# Nanobody mutations at the interface with a Rhabditomorpha DB domain protein

The target was the "domain of unknown function DB" domain-containing protein from Rhabditomorpha.

Target sequence: MLLLLIVALSSMVCARNANQKLISCCHGDPQIDKTCAEKYCQIPAIVPHMVVPFIAECAPKGNTVPHVWDCLSSRHDHTECCKQQGVIPHCLPYCKANGPVPTDMLKYGICIGEFEKYRVCFRTYLKHHPSVRGDV

Starting nanobody, numbered sequentially rather than by an antibody scheme: QVQLVESGGGLVQAGGSLRLSCAASGFIFGILYMGWYRQAPGKQRELVAMILSSGFTGYADFVEGRFTISRGNAKNTVYLQMNSLSVEDTAVYYCATIALDSSGNWKKYWGQGTQVTVSS

Modelled complex:
Amino acid sequence: MLLLLIVALSSMVCARNANQKLISCCHGDPQIDKTCAEKYCQIPAIVPHMVVPFIAECAPKGNTVPHVWDCLSSRHDHTECCKQQGVIPHCLPYCKANGPVPTDMLKYGICIGEFEKYRVCFRTYLKHHPSVRGDV
Amino acid sequence: QVQLVESGGGLVQAGGSLRLSCAASGFIFGILYMGWYRQAPGKQRELVAMILSSGFTGYADFVEGRFTISRGNAKNTVYLQMNSLSVEDTAVYYCATIALDSSGNWKKYWGQGTQVTVSS
């Protein structure tokens, strides 16, 4: 009985949610600008209207943008989840985060509208897996 | 609900010009993206030009400086000025937007299209 209580309490205390894992991933990466981590390494910030400000503010800051993206996406291929969320085929490359992510705003600017769908897939994965930096 | 209505299409001779307009109407609380796409018979829909709320503009390579996208002042309207048209520009032209509507969500909207036909 006492051992079962200890296991149950440990499971409840040790679990971090997706947002906590994302915050820890970004703040643990020395290549991510701290101001950018505070503003943009939040699950609720994965939304269309935050995309342009993120690029404008963080792209000049070394490797911040690709490193934040790694923490968000877990470098995982989310293509199946994104299809289920209705992400249009043109925008699926943002779901395949185990490879290069498109940076061409001309070709992919319409994909800003898909960001709430990406958020669902990224959050769900982070909830059940360690971050790309091993956060649990 | 947000609606997009294109206008300004029609028949024009090669070398001529047309100006397309796209008006967004309904309950609109913000616009992040407006773009022009085209689709010729048997082809996939392709980007022609886009403009972001920041003022950033972009054009497909085939435009070659012939087209200009612009927004109306204080309006939910986008224009596409098309000069030096060729037969290869013949297509249905569609307006697209990413807009914040009364649902509180950012959504993509498409117009029904306007035909552009360039005769030689």

All structures and binding effects here were computed, not measured in a laboratory.

## The CDR1 and CDR2 side

The first mutant combined Y33L, G58D and Y59F. Binder Y33 had rested against target G109 and I110, while binder G58 and Y59 only grazed target L106. Next to the starting design, the initial incumbent, this mutant was predicted to bind worse. It could not be placed reliably on the target, and the effects of the three mutations could not be separated.

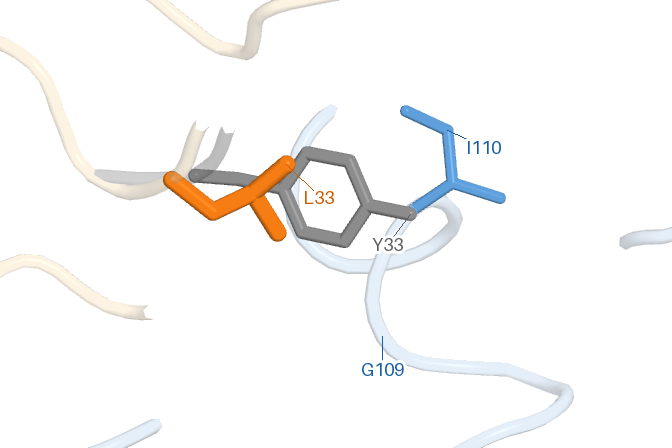
Y33L overlaid on the earlier pose, with the old side chain in gray, the new one in orange and target G109 and I110 in blue. Each close-up shows one of several predicted models, with close polar atoms joined by dashes; the text counts only contacts that most of the models share.

F56W enlarged a CDR2 ring that had leaned on target M105. The prediction was that binding would probably be compromised. No dependable pose emerged, but the larger indole may have fitted poorly beside the methionine.

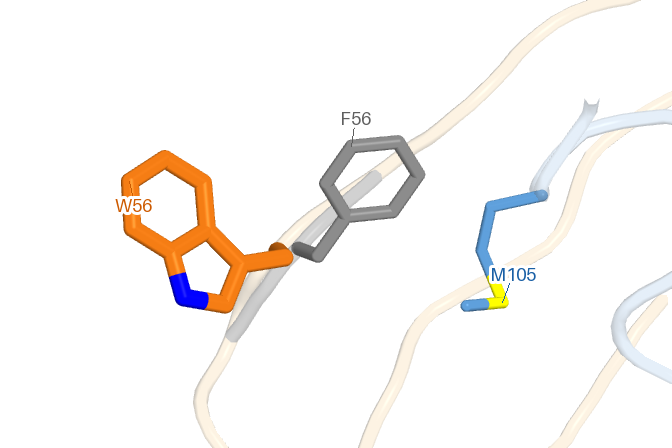
F56W overlaid on the earlier pose beside target M105.

## CDR3 and contacts across the loops

A96V, W106I and K108Y came together in CDR3. Binder A96 had brushed target I110, and binder W106 had covered target P48 and H49, hydrogen-bonding to the histidine. Binder K108 had touched target I88 and I110 and formed a salt bridge with E114, close to the target's positive K117. With these mutations, the modelled complex appeared less stable than the incumbent. Its geometry was uncertain, though isoleucine cannot make a side-chain hydrogen bond and neutral tyrosine cannot make a salt bridge.

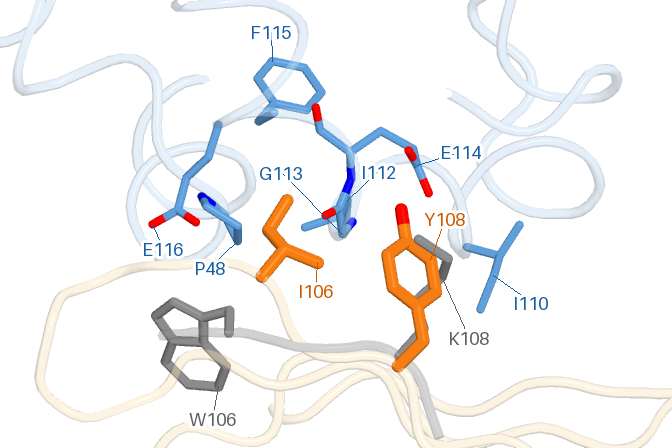
K108Y and W106I overlaid on the earlier pose near target P48, I110, E114 and E116.

The next mutant carried Y33L, F56S and K108R, changing the residues that met target G109 and I110, target M105, and target I88, I110 and E114, respectively. The result was a predicted loss of affinity. There was no reliable pose to inspect, but removing two aromatic contacts seemed a likelier cause than exchanging one positive residue for another.

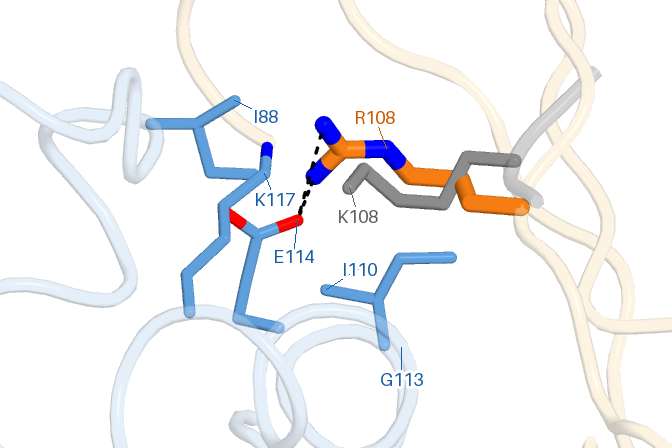
K108R with target I88, I110, G113, E114 and K117.

K108V alone replaced the lysine that had paired with target E114 near target K117. This was predicted to stabilize the complex, and the mutant became the incumbent. The valine sat against target I110 and G113. Elsewhere, binder N105 gained contact with target E116, and binder L52 lost its packing against target M105. Relieving repulsion from target K117 while keeping a nonpolar contact may have outweighed the lost salt bridge.

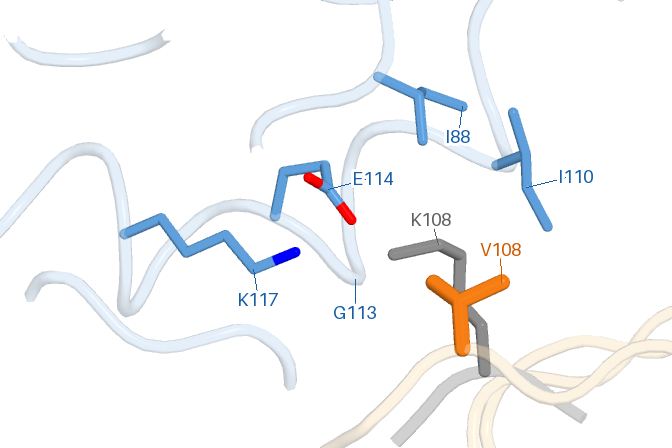
K108V with target I88, I110, G113, E114 and K117.

On that background came Y59Q, I98E and W106Y. Binder Y59 had skimmed target L106, binder I98 had nestled against target I110, I112 and G113, and binder W106 had engaged target P48 and H49. The modelled interface was plausibly far less stable, and no trustworthy pose was found. Putting a carboxylate against nonpolar residues could have been costly, as could shrinking the tryptophan.

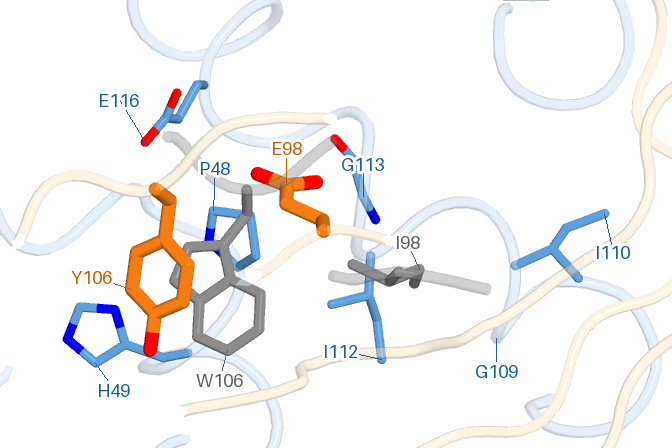
I98E and W106Y near target P48, H49, I110, I112 and G113.

## The CDR2 edge

Y59L changed only the tyrosine that had made glancing contact with target L106. Compared with the incumbent, it was predicted to bind better, so it was carried forward with K108V. The leucine also made little contact with target L106, but binder M50 regained the packing there that it had shown in the starting design. The benefit may have been indirect, since the leucine's own contacts did not explain it.

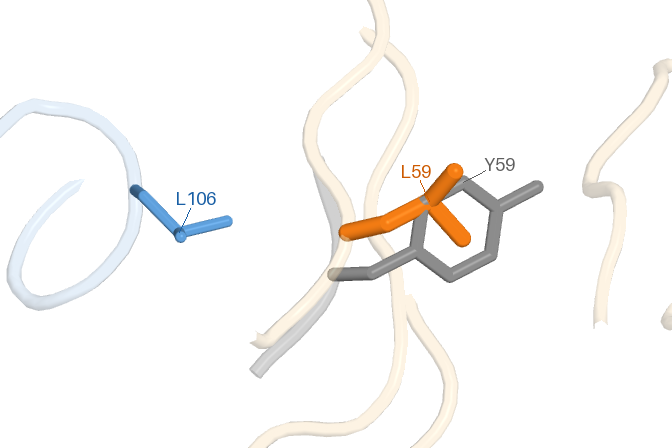
Y59L beside target L106.

## CDR3 against the target helices

W106Q replaced the tryptophan that had lain against target P48 and H49, with a hydrogen bond to H49 and, in this incumbent, a backbone hydrogen bond to target E116. Binding was expected to be severely compromised. The mutant had no dependable pose. Glutamine can still donate hydrogen bonds, which suggested that the indole's broad surface or exact geometry mattered.

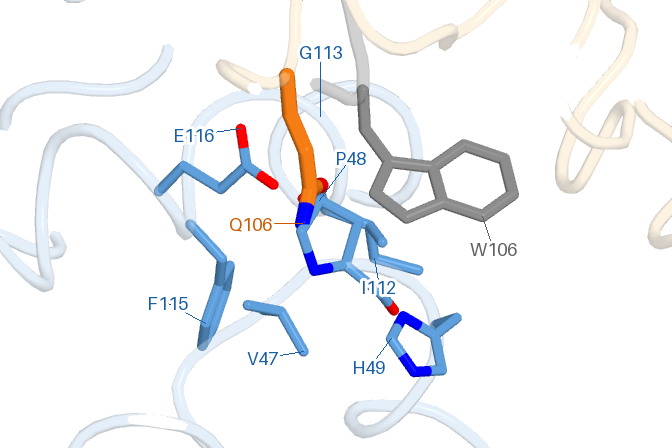
W106Q overlaid on the earlier pose near target P48, H49, I112 and E116.

Next door, N105V altered an asparagine that had rested on target E116. The computed complex appeared about as stable as the incumbent, which was retained. Valine hardly reached the glutamate, so that contact probably contributed little.

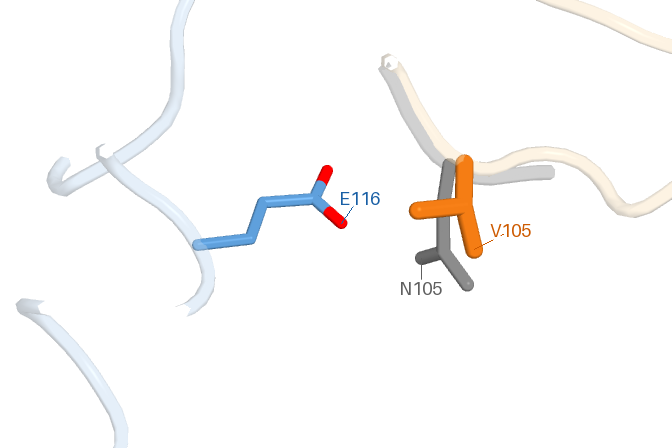
N105V beside target E116.

W106L put an aliphatic side chain in place of the ring system facing target P48 and H49. It gave a large predicted loss of affinity and could not be positioned with confidence. Hydrophobicity alone was apparently insufficient, as leucine lacks both the flat face and the NH donor of tryptophan.

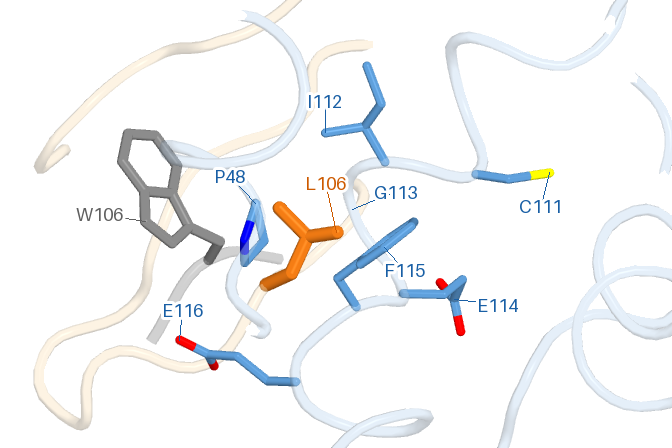
W106L overlaid on the earlier pose near target P48, I112, F115 and E116.

I98L moved the branch point of the side chain that had fitted against target I110, I112 and G113. This was predicted to destabilize the complex greatly. Leucine kept the latter two contacts but lost target I110. Binder W106 also lost its hydrogen bond to target H49, and binder N105 and V108 stopped packing against target E116 and G113, respectively, although binder L52 returned to target M105. Isoleucine's β-branched shape may have helped seat the whole of CDR3.

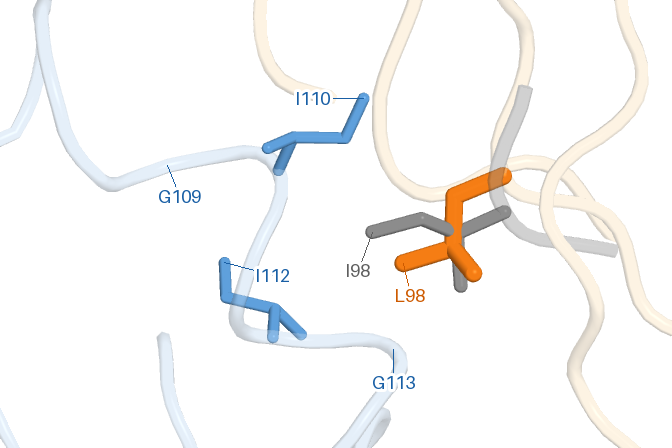
I98L with target G109, I110, I112 and G113.

## Around target L106 and I110

Y33L, this time alone, removed the CDR1 ring lying over target G109 and I110. The resulting interface was predicted to be much less stable, with no reliable pose. Glycine leaves a helix backbone exposed, and a flat ring probably covered that spot better than a branched leucine could.

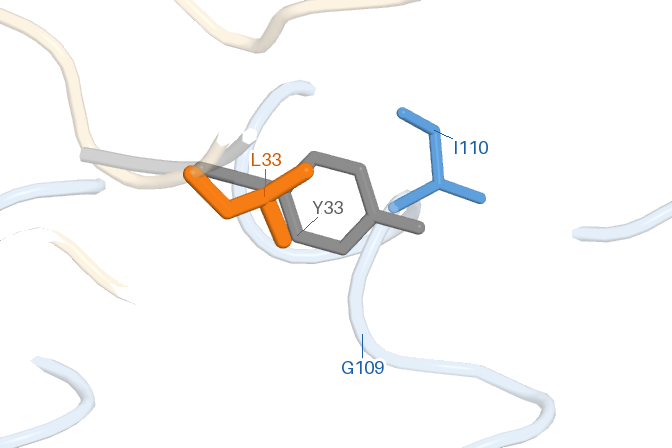
Y33L overlaid on the earlier pose beside target G109 and I110.

V108W introduced an indole where valine had touched target I110 and G113. Relative to the incumbent, the mutant was predicted to bind far worse. Its placement was uncertain, but a wide, rigid side chain may have crowded the target helix.

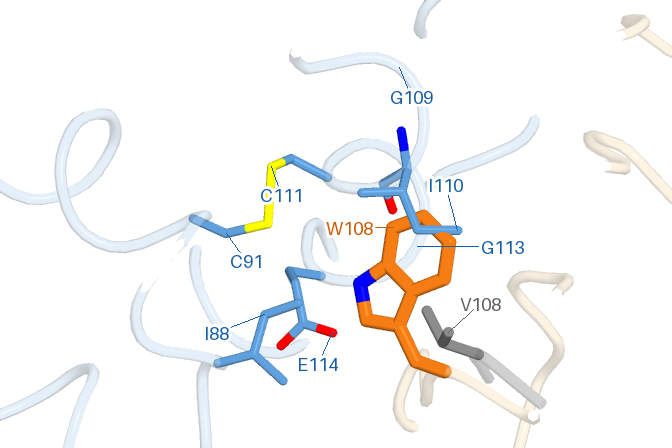
V108W overlaid on the earlier pose near target I88, I110, G113 and E114.

M50W replaced the CDR2 methionine that had pressed against target L106. Binding would probably be badly compromised, according to the prediction. Without a dependable pose, the reason remained a guess: flexible methionine could mould itself around the leucine in a way that tryptophan could not.

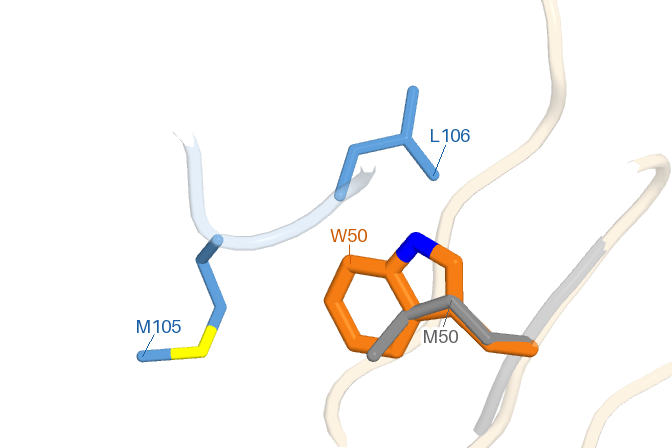
M50W overlaid on the earlier pose beside target M105 and L106.

L59N, N105L and V108R were made together. Binder L59 had grazed target L106, binder N105 had met target E116, and binder V108 had contacted target I110 and G113. The result was a predicted affinity gain, making this mutant the incumbent. Binder N59 and L105 only brushed their respective partners, whereas binder R108 lay along target I88 and I110 and formed a salt bridge with target E114. Arginine may have recovered the original lysine's attraction without its close approach to target K117, but no mutant isolated that contribution.

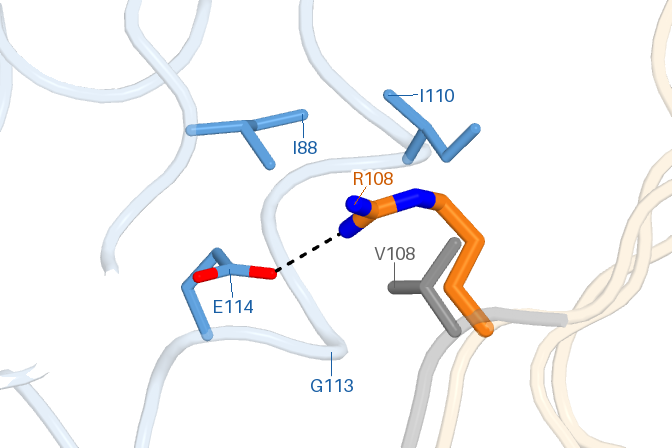
V108R with target I88, I110, G113 and E114.

## The interface as a whole

That mutant was the best design overall: QVQLVESGGGLVQAGGSLRLSCAASGFIFGILYMGWYRQAPGKQRELVAMILSSGFTGNADFVEGRFTISRGNAKNTVYLQMNSLSVEDTAVYYCATIALDSSGLWKRYWGQGTQVTVSS

It differed from the start by Y59N, N105L and K108R and was predicted to bind far better, with moderate confidence in the modelled interface.

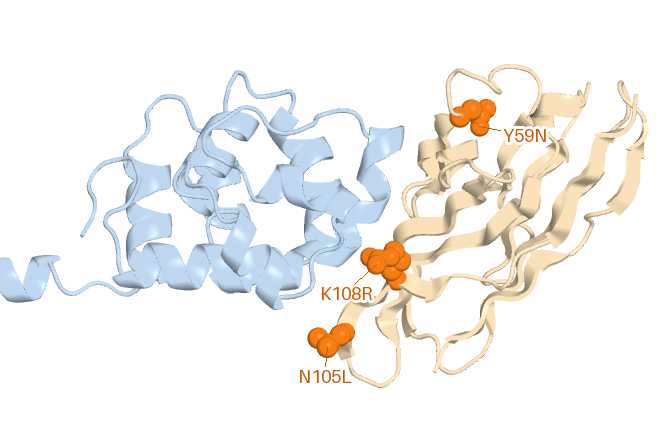
The final complex, with the target in pale blue, the binder in pale orange and the side chains of Y59N, N105L and K108R as orange spheres.

The predictions favored closely fitted, largely nonpolar side chains along the target's helical surface. Binder F56 covered target M105, binder L47 and M50 met target L106, and framework residues Y37 and W110 touched target I110. Single mutations particularly supported keeping the binder's aromatic Y33, flexible M50, β-branched I98 and large, hydrogen-bonding W106.

At binder position 108, the favored designs carried either a compact valine or an arginine reaching target E114, while peripheral positions 59 and 105 accepted both polar and nonpolar residues. The predictions argued against tryptophan at binder positions 50, 56 and 108, leucine at 33, 98 and 106, and glutamine at 106. More tentatively, they disfavored a negative charge at binder position 98 or a positive one close to target K117.